Researcher: How can a small helical binder grip a surface where charged side chains sit among greasy ones, spread over strands and loops? That is the problem at this site on Chymotrypsin BII-like, from Pyralidae.

The target sequence is: YIISYNEIIVGKSTLAEAGQNPSLVHLRIAIGSTGLLQTCAGSLINSRWILTTASCLNNVRFIWIRYGALEVISPELVTESSTVRINPNYNAQTGENNLALISINRNVESSDNIAPVSLADADGDLPEAANFCAYGQEGEAPGERLSCINVDLSVGEDGSIVADSEDGEASRFDIGAPLIVDGVQYGILVSSEGDGAGSEYLFIVFYNLFKTYSIFKSLYI

The starting minibinder is: MKKFKGEVFAEMAKAVNAHYARTKNPEYAVRLLRDQAIDFASWFKYTSDADEEDIESVKEVNEWFKNTSQEEKIKYVKELYEEAQ

Computed backbone of the complex, before any changes:
């Protein structure tokens, strides 16, 4: 079993273990009529709904959802959907309310590798650190193997969650990936920046779920 | 070159060609074709509405990936793009 070196997400990433991230999903998104496919991530938040960013679903035609996949080529389950719910207050120019749901349109059964995540309470404290997992990239292409880094968390001046690590950078293909600590999701990756050099700070901006908690209740109904 | 039939393959080829046009990266084009064939094959297990031609075509693509060298896969996606021009 050849280990994929997923340098793009982090220089010192650790391969994910089976069942470590049962709510994390891979999204392959068909955009408009051009034939282009976008790669994003998301989280299973109950048996029928996927949480991701609004920006990932811009001009979406349909979405392939991969569940329980340590490798993109070997998902436990694949479903398809074209049913999305974009946060009605999403502003593409400012990035505000960059939040969306995908309806799976069927019930997804839990397993050792597939299970929903709980969302953070609106008034809960942000943990100081997290183990962030994503598929990353290989050169200019999406990555193929789920890997994880340890990040330190802080709250930015705009209320976003900022994650940093000295060991590498996140990938643009990881947008929508959940920030999870102890089975609770605190954010969604909405931006990744880095210069590709080792030993540099990586700023991962997660959408702060605390600001949108009441909106989630309305989207479930 | 190998010819695959059906509307699903046509959709897969459209995506492969669009990405190859943008990136000029044939290795990524090969991966994209592979990934789409896996997606459709897995989805066909759960739907009763799939066209038999599409099911057979996707099965053939997956078998072709198992039996074809990386060099020939790369040649194929380049030819697929050239034929579409």
């Amino acid at each position: 079993y050849i280990i994929s070196y997923n340098e793009i997400i982090v220089g010192k990433s650790t391969l994910a273990e089976a069942g470590q991230n049962p709510s994390l999903v891979h999204l392959r998104i068909a955009i408009g009529s051009t034939g282009l496919l976008q790669t994003c991530a998301g989280s299973l938040i109950n048996s029928r709904w996927i949480l991701t960013t609004a920006s990932c679903l811009n001009n979406v035609r349909f979405i392939w959802i991969r569940y329980g996949a340590l490798e993109v080529i070997s998902p436990e389950l694949v479903t398809e959907s074209s049913t999305v719910r974009i946060n009605p207050n999403y502003n593409a120019q400012t990035g505000e309310n960059n939040l969306a749901l995908i309806s799976i349109n069927r019930n997804v059964e839990s397993s050792d590798n597939i299970a929903p995540v709980s969302l953070a309470d609106a008034d809960g404290d942000l943990p100081e650190a997290a183990n962030f997992c994503a598929y990353g990239q290989e050169g200019e292409a999406p990555g193929e193997r789920l890997s994880c880094i340890n990040v330190d968390l802080s709250v930015g001046e705009d209320g976003s969650i900022v994650a940093d690590s000295e060991d590498g950078e996140a990938s643009r293909f990881d947008i929508g990936a959940p920030l999870i600590v102890d089975g609770v999701q605190y954010g969604i990756l909405v931006s990744s920046e880095g210069d590709g050099a080792g030993s540099e700070y990586l700023f991962i901006v997660f959408y702060n779920l605390f600001k949108t908690y009441s909106i989630f209740k309305s989207l479930y109904i | 070159m190998k010819k695959f039939k059906g509307e699903v393959f046509a959709e897969m080829a459209k995506a492969v060609n669009a990405h190859y046009a943008r990136t000029k990266n044939p290795e990524y084009a090969v991966r994209l074709l592979r990934d789409q064939a896996i997606d459709f094959a897995s989805w066909f297990k759960y739907t009763s509405d799939a066209d038999e031609e599409d099911i057979e075509s996707v099965k053939e693509v997956n078998e072709w990936f198992k039996n074809t060298s990386q060099e020939e896969k790369i040649k194929y996606v380049k030819e697929l793009y050239e034929e579409a021009q």

Modeller: Every structure and effect on binding here is a computed prediction, presumably a reasonable guess, but not a measurement. Each mutant is built on and compared with the template, the best design so far.

Researcher: Binder Phe40, in helix 2, rests against target Trp64. Does Phe40Tyr leave binding unchanged?

Modeller: No, predicted binding goes up, and Tyr40 joins the template. The ring still meets target Trp64. Its added hydroxyl may suit a partly exposed position, but no new contact explains the gain.

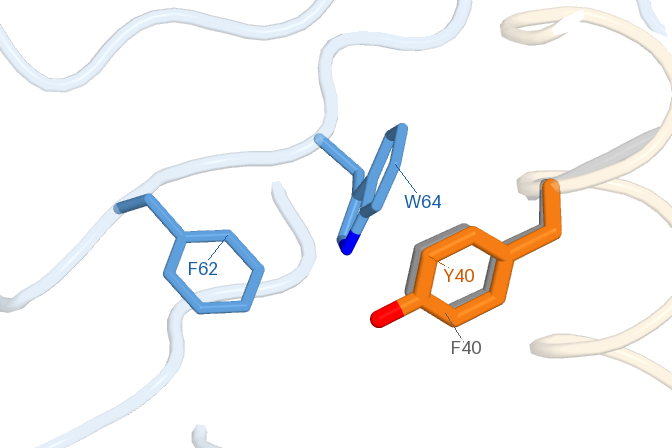
Phe40Tyr beside target Phe62 and Trp64, with the old side chain gray, the new one orange and target residues blue. Throughout, dashed lines are the polar contacts of just the one model drawn; some don't hold up in repeat predictions, and the text doesn't count them.

Researcher: Binder Ala15, in helix 1, touches target Leu37, while binder Ile38, in helix 2, meets target Ile73 and Pro75. Say whether Ala15Phe+Ile38Trp raises binding.

Modeller: It doesn't; it sharply lowers predicted binding, so the template stays. No reliable bound arrangement emerges. The large rings may crowd the interface, though neither mutation can be blamed alone.

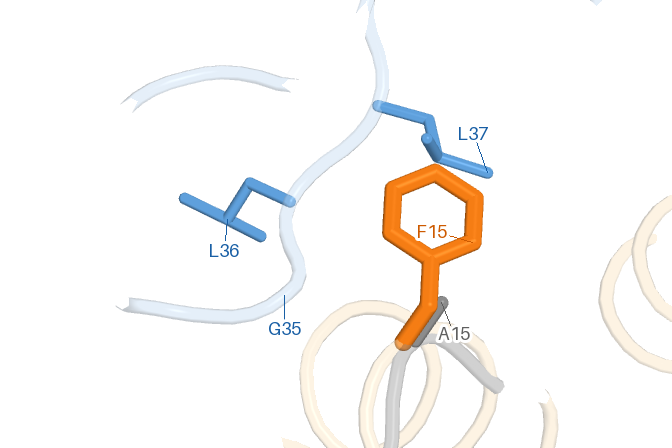
Ala15Phe, laid onto the template's pose, with target Gly35, Leu36 and Leu37.

Researcher: Binder Asp39, in helix 2, forms salt bridges with target Arg28 and Arg66 and touches target Trp64 and Val78. Does Asp39Asn reduce the binder's hold?

Modeller: Yes, the predicted hold is greatly reduced, and Asp39 stays. The mutant cannot be placed with confidence. Asparagine has nearly the same shape but is neutral, which suggests that the two arginines need a negative partner.

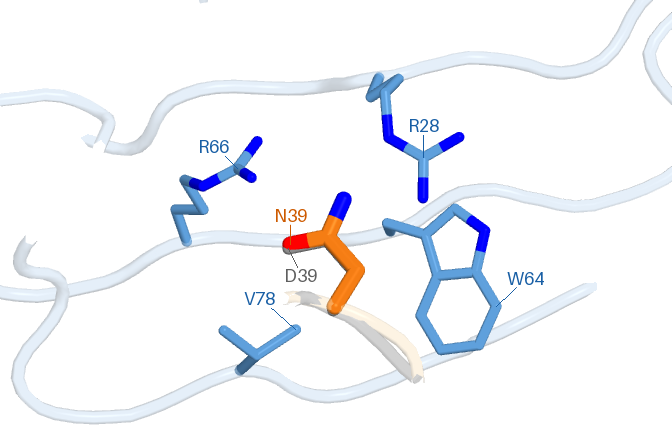
Asp39Asn, overlaid on the template's pose, with target Arg28, Trp64, Arg66 and Val78.

Researcher: Binder Arg22, in helix 1, leans on target Leu36, and binder Ser42, in helix 2, on target Val78. With Arg22Glu+Ser42Met, does the binder become less sticky?

Modeller: No, it is predicted to become stickier, and both mutations carry forward. Glu22 still touches target Leu36, while Met42 reaches target Pro75, Leu77 and Val78. Fuller coverage of that hydrophobic patch could help, as could the charge reversal; their effects aren't separated.

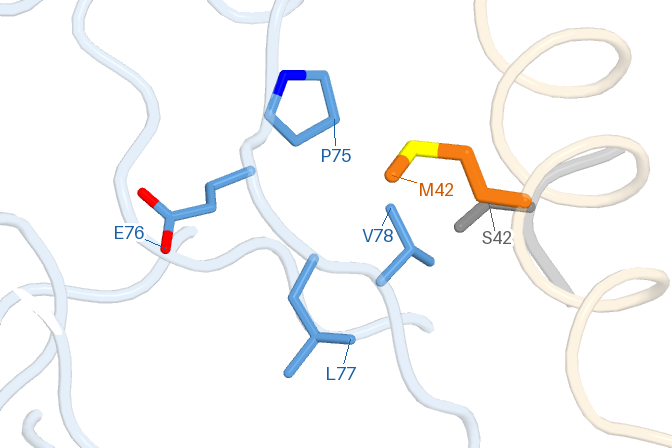
Ser42Met with target Pro75, Glu76, Leu77 and Val78.

Researcher: In this template, binder Asp39 pairs with target Arg28 and Arg66, beside target Trp64 and Val78. Is Asp39Leu an upgrade?

Modeller: No, a large predicted downgrade, and it is set aside. There is no dependable pose. Leucine could suit the hydrophobic neighbours, but probably leaves the arginines' charges uncompensated.

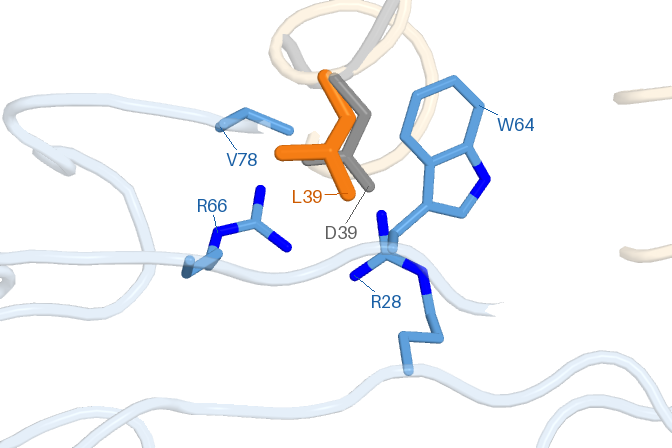
Asp39Leu, laid onto the template's pose, with target Arg28, Trp64, Arg66 and Val78.

Researcher: Binder Arg31, in helix 2, makes salt bridges with target Glu138 and Glu144 and a hydrogen bond to the backbone of target Pro142. What is the net effect of Arg31Glu?

Modeller: A large net loss in predicted binding, so Arg31 remains. The mutant's placement is uncertain. Glutamate would likely repel this acidic loop, and it cannot donate that hydrogen bond.

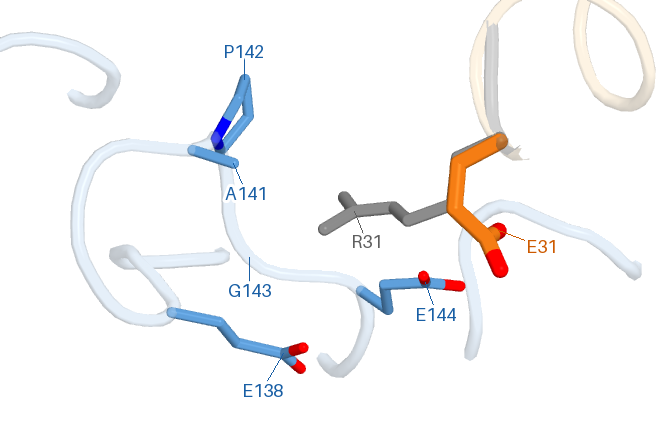
Arg31Glu, overlaid on the template's pose, with target Glu138, Pro142 and Glu144.

Researcher: Binder Ala18, in helix 1, sits against Gly35 and Leu36 in a target loop. Does Ala18Asn leave binding unchanged?

Modeller: No, computed binding goes down, and Ala18 stays. Asn18 instead touches target Thr34 and hydrogen-bonds to its backbone. Elsewhere, binder Glu11 loses its salt bridge to target Arg61, binder Lys14 leaves target Gly35, and binder Met42 leaves target Pro75. The new bond seems to come at the expense of the wider fit.

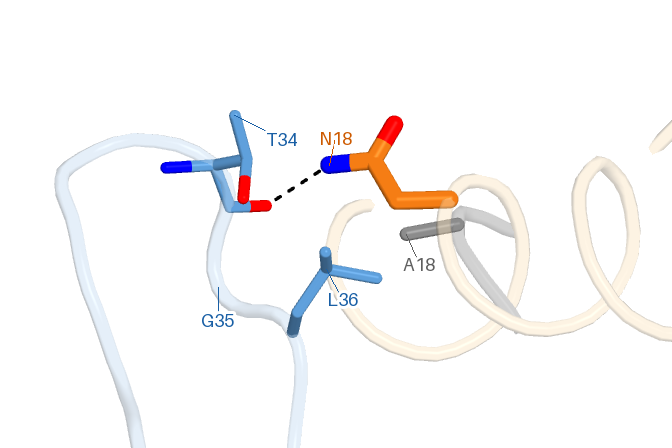
Ala18Asn with target Thr34, Gly35 and Leu36.

Researcher: One helical turn away, binder Ala15 touches target Leu37. Say whether Ala15Ser raises binding.

Modeller: It does in the prediction, and Ser15 enters the template. It keeps that contact and hydrogen-bonds to the backbone of target Gly35, although binder Gln36 loses touch with target Leu37. Serine is probably small enough to add a polar bond without crowding the loop.

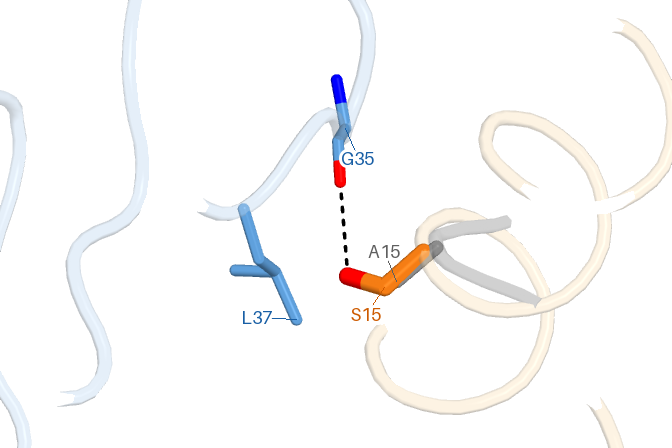
Ala15Ser with target Gly35 and Leu37.

Researcher: Binder Asp39 still bridges target Arg28 and Arg66 and contacts target Trp64 and Val78. Does Asp39Met loosen the hold?

Modeller: Yes, the modelled hold is far weaker, and the template stands. No trustworthy complex emerges. Methionine's flexibility apparently cannot make up for the missing negative charge.

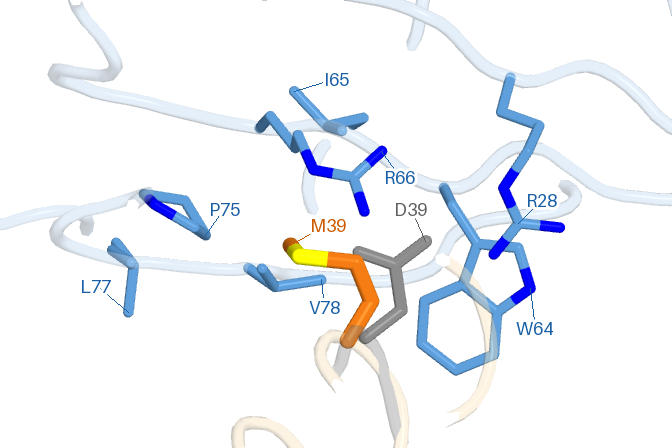
Asp39Met, laid onto the template's pose, with target residues including Arg28, Trp64, Arg66 and Val78.

Researcher: Binder Lys14, in helix 1, lies along target Thr34 and Gly35 and hydrogen-bonds to the backbone of target Ser33. With Lys14His, is the binder less sticky?

Modeller: No, it is predicted to be about equally sticky, so Lys14 is kept. His14 touches target Thr34 and Gly35 without the hydrogen bond, suggesting that this bond contributes little.

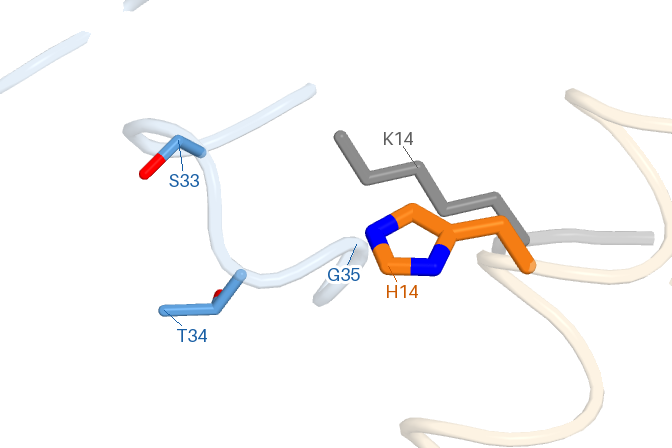
Lys14His with target Ser33, Thr34 and Gly35.

Researcher: Binder His19, in helix 1, nestles against target Leu36 and Leu37 and hydrogen-bonds to the latter's backbone. Is His19Trp an upgrade?

Modeller: No, a steep predicted downgrade, and His19 stays. Trp19 keeps those contacts, but binder Ser15 loses its bond to target Gly35. Binder Gln36 shifts from target Arg28 to target Leu37, and binder Asp35 gains a salt bridge with that arginine. The bigger ring may disturb its neighbours, though the contacts hardly explain so large a loss.

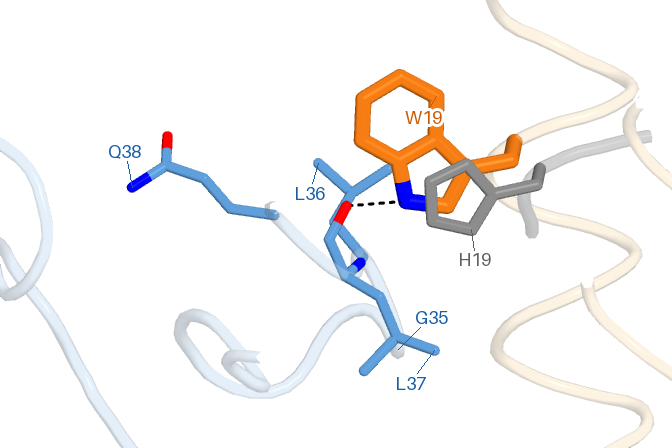
His19Trp with target Gly35, Leu36, Leu37 and Gln38.

Researcher: In helix 1, binder Glu11 only grazes target Arg61 in this template, while binder Lys14 engages target Ser33, Thr34 and Gly35. What is the net effect of Glu11Lys+Lys14Arg?

Modeller: A large net loss in expected binding, so neither is kept. Lys11 finds no stable partner, Arg14 just brushes target Thr34, and binder Ala18 trades target Gly35 for Thr34. Repulsion from target Arg61, a poorer fit along the loop, or both could be responsible.

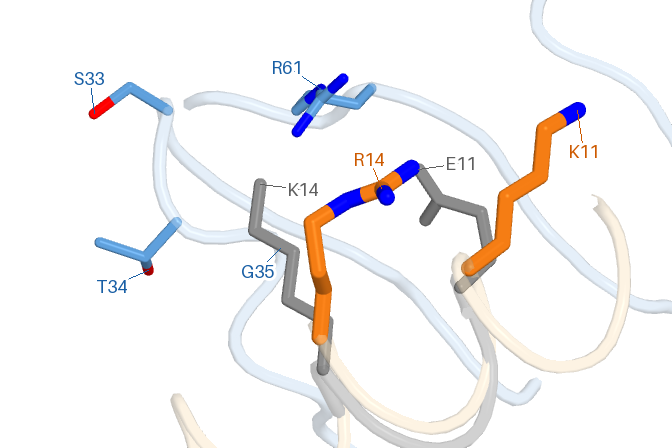
Glu11Lys+Lys14Arg with target Ser33, Thr34, Gly35 and Arg61.

Researcher: Binder Leu32, in helix 2, presses against target Leu37. Does Leu32Val leave binding unchanged?

Modeller: No, predicted binding goes up, and Val32 joins the template. Valine itself only skims target Arg28, and binder Ser15 loses contact with target Leu37. However, binder Asp35 gains a salt bridge with target Arg66, while binder Gln36 exchanges packing against target Arg28 for a hydrogen bond and regains target Leu37. The shorter side chain may let these neighbours settle better.

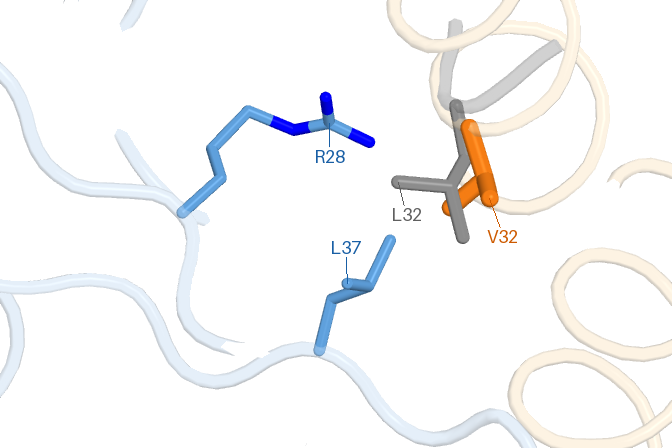
Leu32Val with target Arg28 and Leu37.

Researcher: With Val32 in place, binder Asp39 retains its bridges to target Arg28 and Arg66 and its contacts with target Trp64 and Val78. Say whether Asp39Leu raises binding here.

Modeller: It doesn't; predicted binding falls sharply, and Asp39 remains. Again the pose is unreliable. Nearby binder Asp35 apparently cannot stand in for the lost charge.

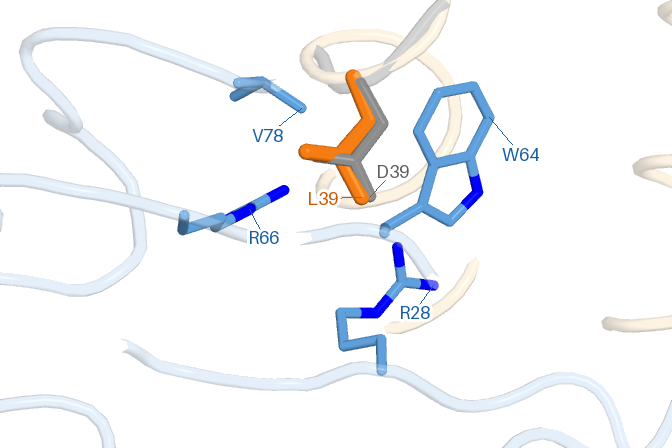
Asp39Leu, overlaid on the template's pose, with target Arg28, Trp64, Arg66 and Val78.

Researcher: Binder Arg34, in helix 2, lies against target Ile73 and forms a salt bridge with target Glu144. Does Arg34Leu reduce the hold?

Modeller: Yes, the predicted hold is reduced, so Arg34 stays. Leu34 lacks the bridge and scarcely reaches target Ile73. Binder Gln36 also loses target Leu37 and its hydrogen bond to target Trp64, and binder Met42 loses target Pro75. Arginine probably serves twice, with a long stem for packing and a charged tip for pairing.

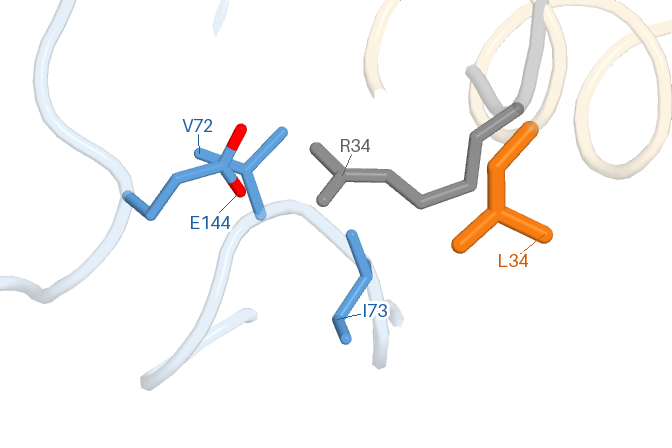
Arg34Leu with target Val72, Ile73 and Glu144.

Researcher: Which design comes out best overall?

Modeller: The one carrying Ala15Ser+Arg22Glu+Leu32Val+Phe40Tyr+Ser42Met. It is predicted to bind far better than the start, with a confidently modelled interface.

Its sequence is: MKKFKGEVFAEMAKSVNAHYAETKNPEYAVRVLRDQAIDYAMWFKYTSDADEEDIESVKEVNEWFKNTSQEEKIKYVKELYEEAQ

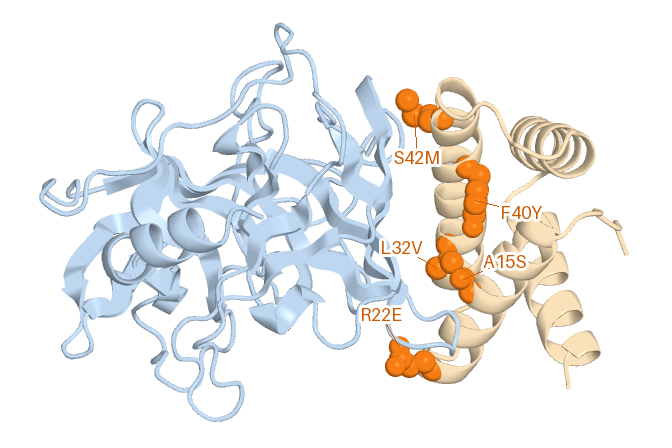
The whole final complex, with the target pale blue, the binder pale orange and side chains that differ from the start as orange spheres.

Researcher: What does this target want from a binder?

Modeller: The predictions favor matched charges along binder helix 2: aspartate at 39 facing target Arg28 and Arg66, and arginines at 31 and 34 facing target Glu144. Around these, they favor tyrosine at 40 against target Trp64 and a compact valine at 32, which may help binder Asp35 and Gln36 make their polar contacts. Methionine at 42 covers target Pro75, Leu77 and Val78, though its support comes only together with glutamate at 22.

On binder helix 1, they favor modest side chains against the target's Gly35 to Leu37 stretch: serine at 15, alanine at 18 and histidine at 19. Position 14 accepts lysine or histidine.

They argue against a neutral residue at binder position 39, an acid at 31, leucine at 34, asparagine at 18 and tryptophan at 19, as well as the pairs Ala15Phe+Ile38Trp and Glu11Lys+Lys14Arg. An added hydrogen bond appears to help only when the surrounding fit largely survives.